# Side-chain swaps in a minibinder against a bacterial pathogenicity locus protein

The target was a bacterial protein annotated as "Pathogenicity locus", possibly a single domain of it.

Target sequence: MSGQANNSGRPRAPRSPRNPQDLRTIPGVGPSLAKDLVDLGFCRVSQLQGADPEQMYRRLCALRGGHIDRCVLYVFRCAVYYAGSDEPDPALLRWWAWKDRLGPGRACTEVSR

Starting 88-residue minibinder: GKYNLSPEVFARFRTEIEEMLAHIREAEAEGGQYSGSFYREDQIEFLQKQAIRALKRGEISRDEARQLLAILDPEEEEDADEIIAALQ

Structure prediction before any mutation:
Amino acid sequence: MSGQANNSGRPRAPRSPRNPQDLRTIPGVGPSLAKDLVDLGFCRVSQLQGADPEQMYRRLCALRGGHIDRCVLYVFRCAVYYAGSDEPDPALLRWWAWKDRLGPGRACTEVSR
Amino acid sequence: GKYNLSPEVFARFRTEIEEMLAHIREAEAEGGQYSGSFYREDQIEFLQKQAIRALKRGEISRDEARQLLAILDPEEEEDADEIIAALQ
């Protein structure tokens, strides 16, 4: 193979499709947003813990050389919350809940003091 | 597991889809240079796959899955019927 084009799709053995550290486990993160996160230097969900989603968004805009749709920022806020929560609130796993919330509301528990 | 049809599952999907689409439209209006159609398709595909998974697990009916797929991408309503039919 076969990792190129055989009917099994992925390389020979299926990767752990239920890997909880796979970036695509993050709500709203598909192939494009996962690539954005990789380009920002994240390859596992745990690496987002404690990250600053506003900084992530600014860095991505710089990497892409222009403005990025703001829904990406909302997804980043949700992703940082998701990564920092053992039992995340399902309502806060809707990335659009973070449109009107600056930074990860409840995930911003480390109010730095 | 089989056919454990759950009205709560369907209602939650429908609500989340409608809210997602509304907030994508709002974000696109706020965001300047439009790149949201690229990410919109990620979100649509993600939720379509979740709806199809729920259908395959028996959590929603074929008609409910069709409704969810049509809400996710109303320009491709015929595609929803084709996607559901292909699952047979």

The target site comprised a glycine-containing stretch from Arg24 to Leu33, a patch from Arg64 to Val72, the tryptophans Trp95 and Trp96, and several basic loop residues. All structures and binding outcomes were computational estimates, and none was measured. Each variant carried binder swaps made in the parent sequence, the best design up to that point.

## Variant 1

Our model suggested that Gln33Leu with Arg57Asn enhanced recognition of the target, and both were kept. The starting design had no reliable binding pose. Binder Leu33 now packed against target Arg64, Gly66 and Ile68 and formed a main-chain hydrogen bond with His67. Binder Asn57 made no lasting contact, so the hydrophobic loop residue was the likelier contributor, though neither swap was tested alone.

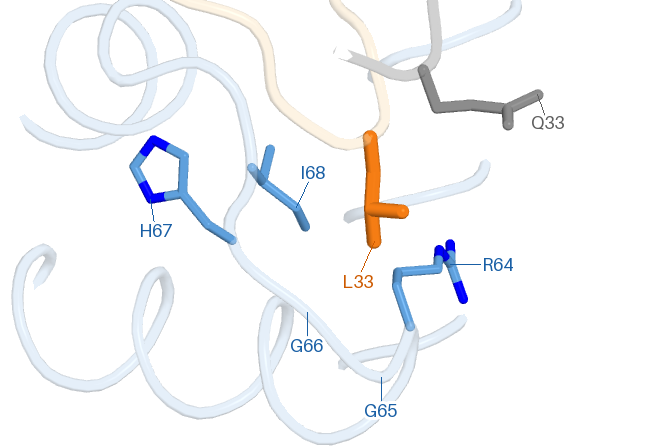
Gln33Leu (old side chain gray, new orange) beside target residues Arg64 to Ile68 (blue), with the old binder overlaid on the new pose. The close-ups each come from a single predicted structure, whose polar contacts are dashed; the text follows the consensus of the predictions, so the two can differ.

## Variant 2

For Phe38Val with Phe46Met, the predicted call was no difference, and the parent sequence stood. In binder helix 2, Phe46 had covered target Pro27, Gly28, Trp95 and Trp96, whereas methionine lay along Gly28 to Gly30. Binder Val38 only grazed target Ser32. Methionine's alternative packing may have offset the lost aromatic contacts.

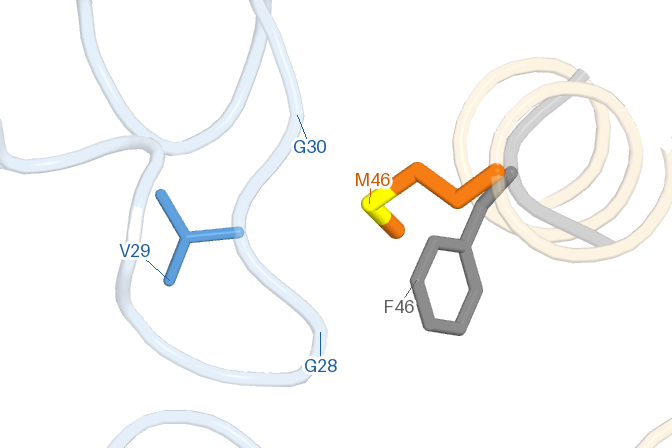
Phe46Met beside target Gly28, Val29 and Gly30, with the old binder overlaid on the new pose.

## Variant 3

The Asp42Ser variant's predicted affinity probably stayed level with the parent sequence, which was retained. Binder Asp42 had hydrogen-bonded to the backbone of target Gly30, Ser32 and Leu33, a segment the shorter serine scarcely reached. The pose shifted, and a new bond from binder Glu30 to the target Arg70 backbone perhaps compensated.

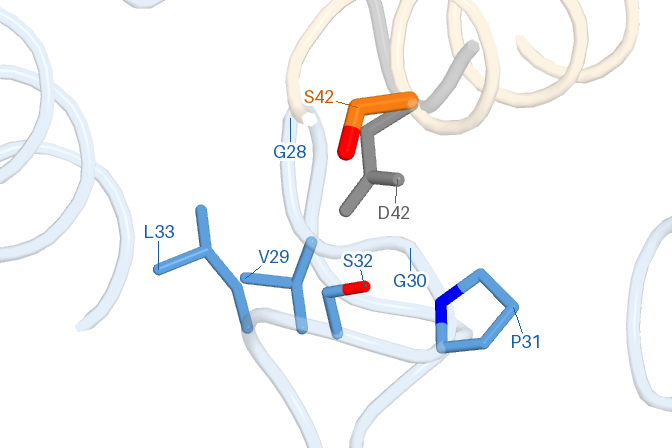
Asp42Ser beside target Gly28 to Leu33.

## Variant 4

With Tyr34Ile and Asp42His swapped in, the design ended up a far weaker predicted binder, without a dependable pose. Binder Tyr34 had hydrogen-bonded to target Asp36 and Arg64, which an isoleucine side chain cannot do. Histidine may also have been too bulky for the backbone niche of binder Asp42.

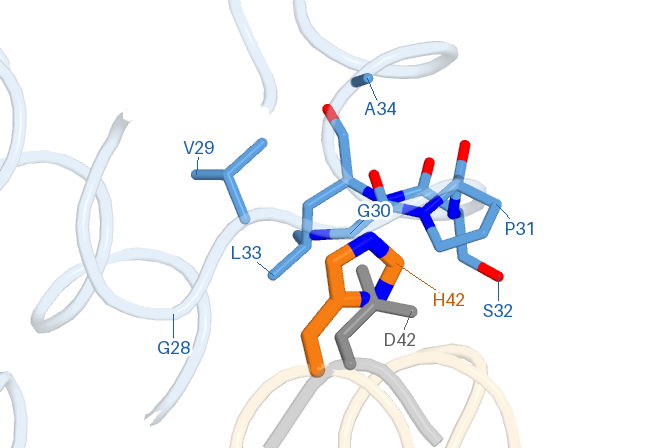
Asp42His overlaid on the earlier pose, beside target Gly28 to Ala34.

## Variant 5

Leu69Met was computationally classified as strongly affinity-enhancing and was carried forward. Neither side chain at this helix 3 position held a target contact, but binder Lys49 gained hydrogen bonds to the backbone of target Ile26 and Val29. The effect was presumably indirect, perhaps through repacking within the binder.

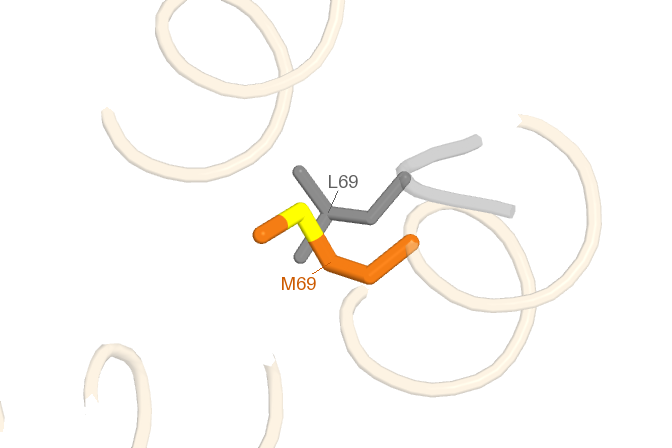
Leu69Met, with the old binder overlaid on the new pose and no target residue nearby.

## Variant 6

Modelled binding strength for Ile17Ala with Glu76Phe seemed higher than for the parent sequence, and both swaps were adopted. Binder loop position 76 exchanged a salt bridge with target Arg12 for packing against it, plausibly because aromatic rings pair well with guanidinium groups. Binder position 17 stayed off the interface, although its contribution could not be excluded.

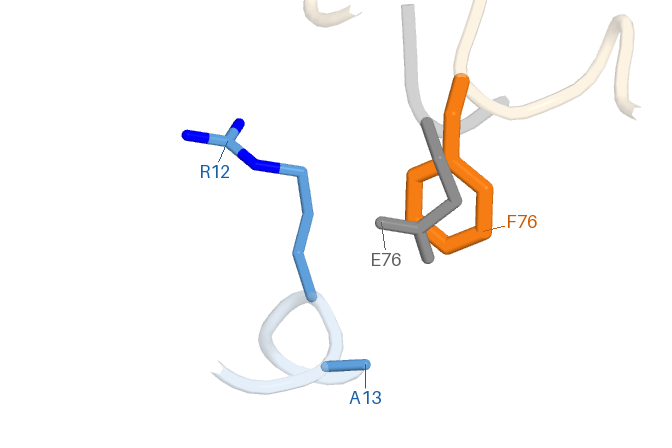
Glu76Phe beside target Arg12 and Ala13.

## Variant 7

Our model suggested that Ala29Lys with Asp73Arg greatly hindered recognition. Neither position engaged the target before or after, yet the pose moved, separating binder Glu19, Phe46 and Lys49 from target Trp96, Arg94 and Ile26, respectively. Local contacts did not explain the movement.

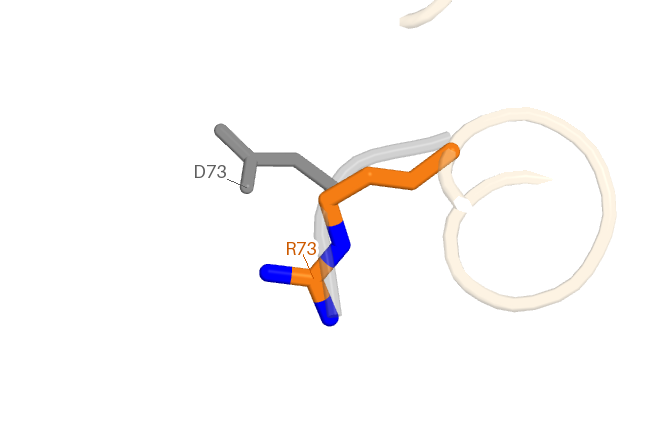
Asp73Arg, with no target residue nearby.

## Variant 8

For Lys2Pro with Asp63Ser, the call was worse predicted binding. Both positions lay outside the interface, suggesting an indirect effect. The binder shifted, lost the same three contacts as in variant 7, and brought its own Arg12 near the like-charged target Arg94.

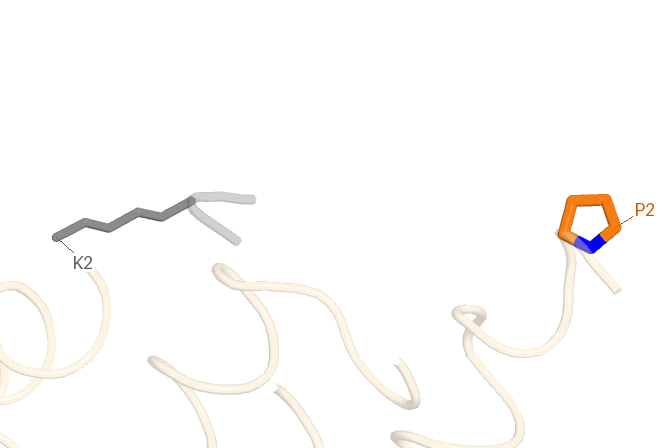
Lys2Pro, with the old binder overlaid on the new pose and no target residue nearby.

## Variant 9

With Glu18Gln and Gln50Arg, computed affinity probably sank below that of the parent sequence. Binder Gln50 had brushed target Arg94, whereas arginine did not, possibly through charge repulsion. Binder position 18 remained out of contact. The pose changed, and the same three contacts disappeared despite new packing elsewhere.

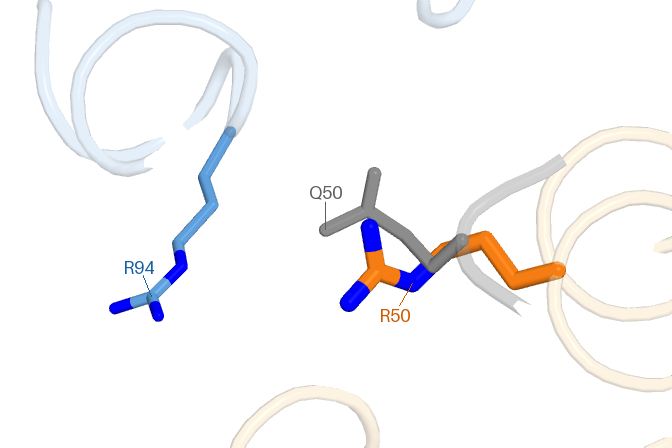
Gln50Arg beside target Arg94.

## Variant 10

Swapping in Leu33Glu and Ala51Ile gave a much weaker predicted binder that could not be reliably placed. In the parent sequence, binder Leu33 packed against target His67 and shared a main-chain hydrogen bond with Asp69, while binder Ala51 had no stable contact. A carboxylate near target Asp69 may have been unfavorable, or isoleucine may have disturbed binder helix 2.

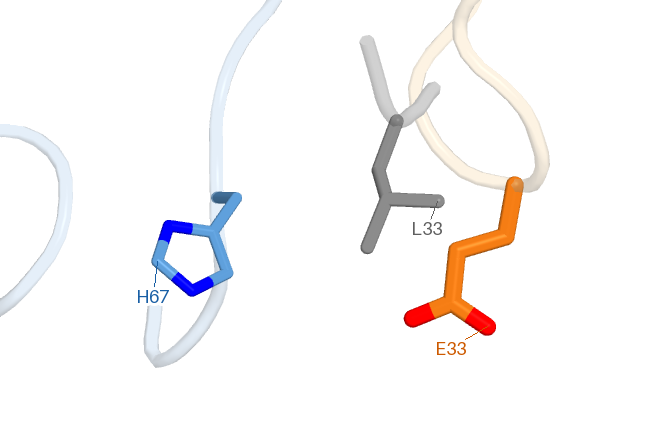
Leu33Glu overlaid on the earlier pose, beside target His67.

## Variant 11

The combination of Glu41Asp, Phe76Met and Asp79Thr was classified as affinity-neutral in the prediction and was not kept. Binder Asp41 packed more fully against target Pro31, while binder positions 76 and 79 lost their packing and salt bridge with target Arg12. Either these changes cancelled or the Arg12 contacts mattered little.

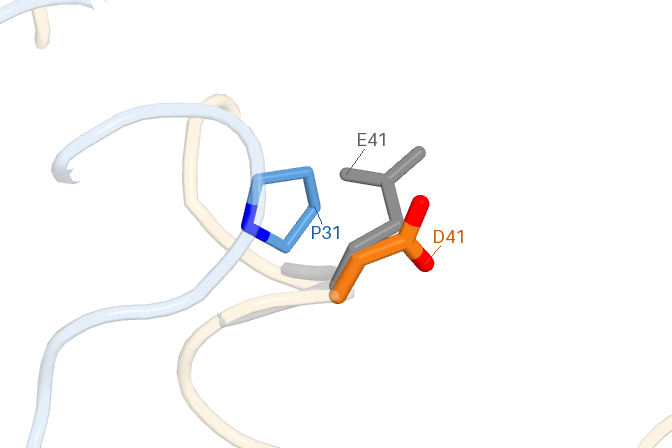
Glu41Asp beside target Pro31.

## Variant 12

Predicted binding strength with Lys2Pro, Met69Leu and Glu77Asp seemed far lower than for the parent sequence. None of these positions held a target contact, but the pose shifted, parting binder Ile24, Glu26 and Phe46 from target Trp95, Lys99 and Arg94, respectively. A cost for removing binder Met69 would agree with variant 5, although the other swaps may have contributed.

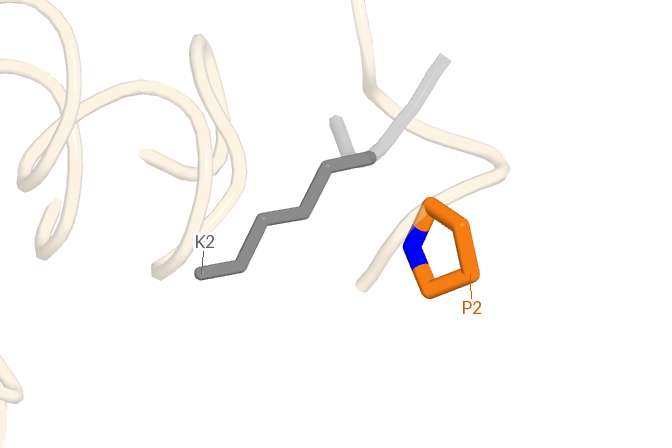
Lys2Pro, with no target residue in range and the old binder overlaid on the new pose.

## Variant 13

Our model suggested that Glu28Asp with Ile83Lys severely hindered recognition. Binder position 28 still skimmed target Asp69, and binder position 83 lost a marginal contact with target Ser16. These small changes hardly explained the result, but binder Phe46 and Lys49 again lost target Arg94 and Ile26.

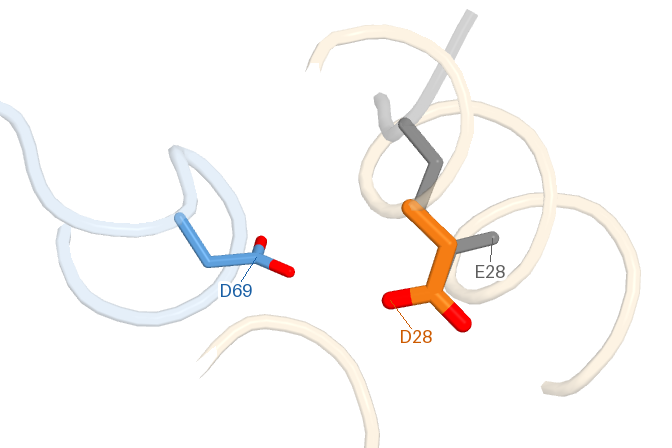
Glu28Asp beside target Asp69.

## Variant 14

For Glu41Trp with Lys49Ser, the predicted call was far worse, with no credible pose. Binder Lys49 had donated hydrogen bonds to the backbone of target Arg24, Ile26 and Val29, which serine was probably too short to reach. Tryptophan may also have crowded target Pro31, which binder Glu41 had only lightly touched.

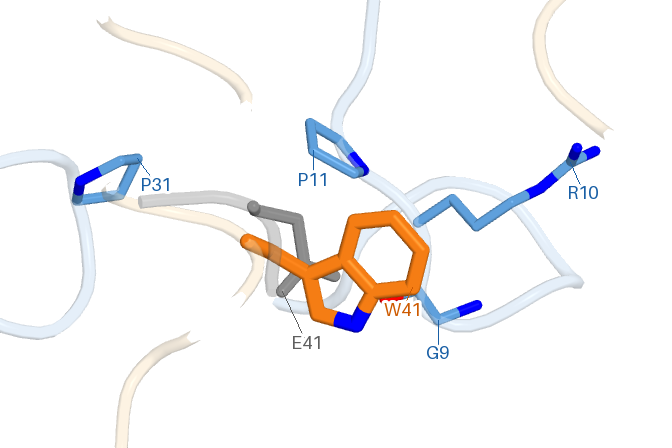
Glu41Trp beside target Gly9, Arg10, Pro11 and Pro31.

## Variant 15

The Glu30Asp variant's expected affinity probably matched that of the parent sequence, which was retained. This helix 1 swap preserved the charge and added only a glancing contact with target Arg70, consistent with a peripheral position.

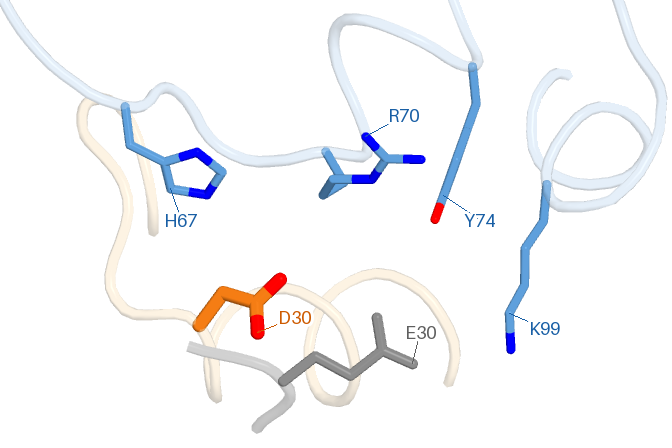
Glu30Asp beside target His67, Arg70, Tyr74 and Lys99.

## Variant 16

With Ser37Glu, Asp73Arg and Glu78Gly swapped in, the design ended up a stronger predicted binder, and all three were kept. None of the new residues steadily touched the target, although binder Ser37 had grazed target Asp69. Binder Tyr34 gained packing against target Val72, a possible indirect benefit. Asp73Arg, also present in variant 7, was thus acceptable in this combination.

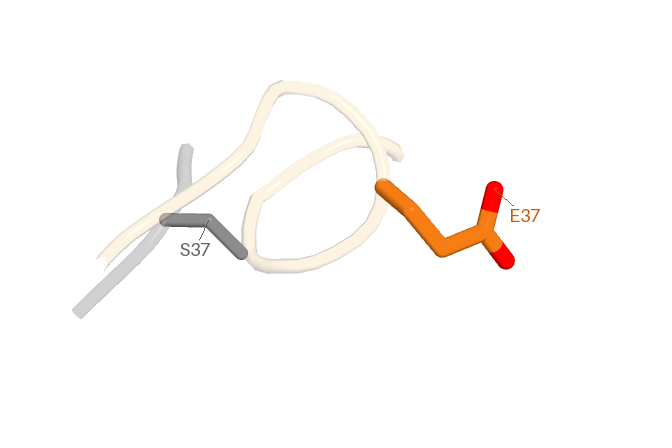
Ser37Glu, with the old binder overlaid on the new pose and no target residue nearby.

## Variant 17

Glu30Tyr with Asp42His was computationally classified as strongly affinity-reducing, leaving no trustworthy pose. Binder Glu30 had merely brushed target Arg70, whereas binder Asp42 had bonded to the target backbone at Gly30, Ser32 and Leu33 and to the Ser32 side chain. As in variant 4, histidine was a likely cause but was not isolated.

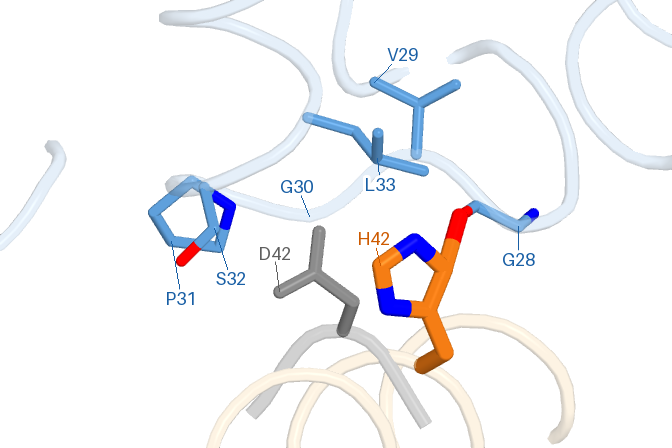
Asp42His beside target Gly28 to Leu33.

## Final design and target preferences

Variant 16 was the best design overall, with a confidently modelled interface and far better predicted binding than the start. It carried Ile17Ala, Gln33Leu, Ser37Glu, Arg57Asn, Leu69Met, Asp73Arg, Glu76Phe and Glu78Gly.

Final sequence: GKYNLSPEVFARFRTEAEEMLAHIREAEAEGGLYSGEFYREDQIEFLQKQAIRALKNGEISRDEARQLMAILRPEFEGDADEIIAALQ

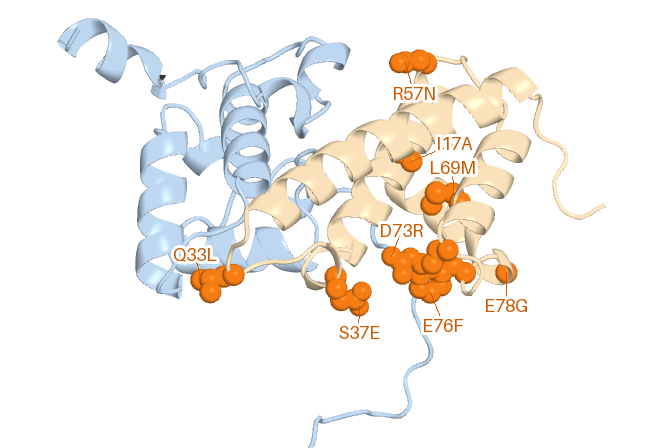
The final complex, with the target pale blue, the binder pale orange and side chains differing from the start as orange spheres.

The predictions favored charged helix 2 side chains that bonded to the target backbone: a compact carboxylate at binder position 42 and a long amine at 49. Nearby, binder Glu45 paired with target Arg15 and Arg24. Binder Met20, His23, Ile24 and Phe46 covered the target tryptophans, flanked by salt bridges from binder Glu16 and Glu26 to target Arg94 and Lys99. In the binder loop, the models favored a hydrophobic Leu33 and a hydrogen-bonding aromatic Tyr34, both against target Ile68. Away from the interface, they preferred methionine to leucine at binder position 69.

Serine at binder position 42, methionine at 46 and loss of the target Arg12 contacts were tolerated in the backgrounds tested. The predictions disfavored variants with histidine at binder position 42, glutamate at 33, isoleucine at 34 or serine at 49, each tested only alongside another swap. They also disfavored peripheral swaps that drew binder Phe46 and Lys49 away from target Arg94 and Ile26.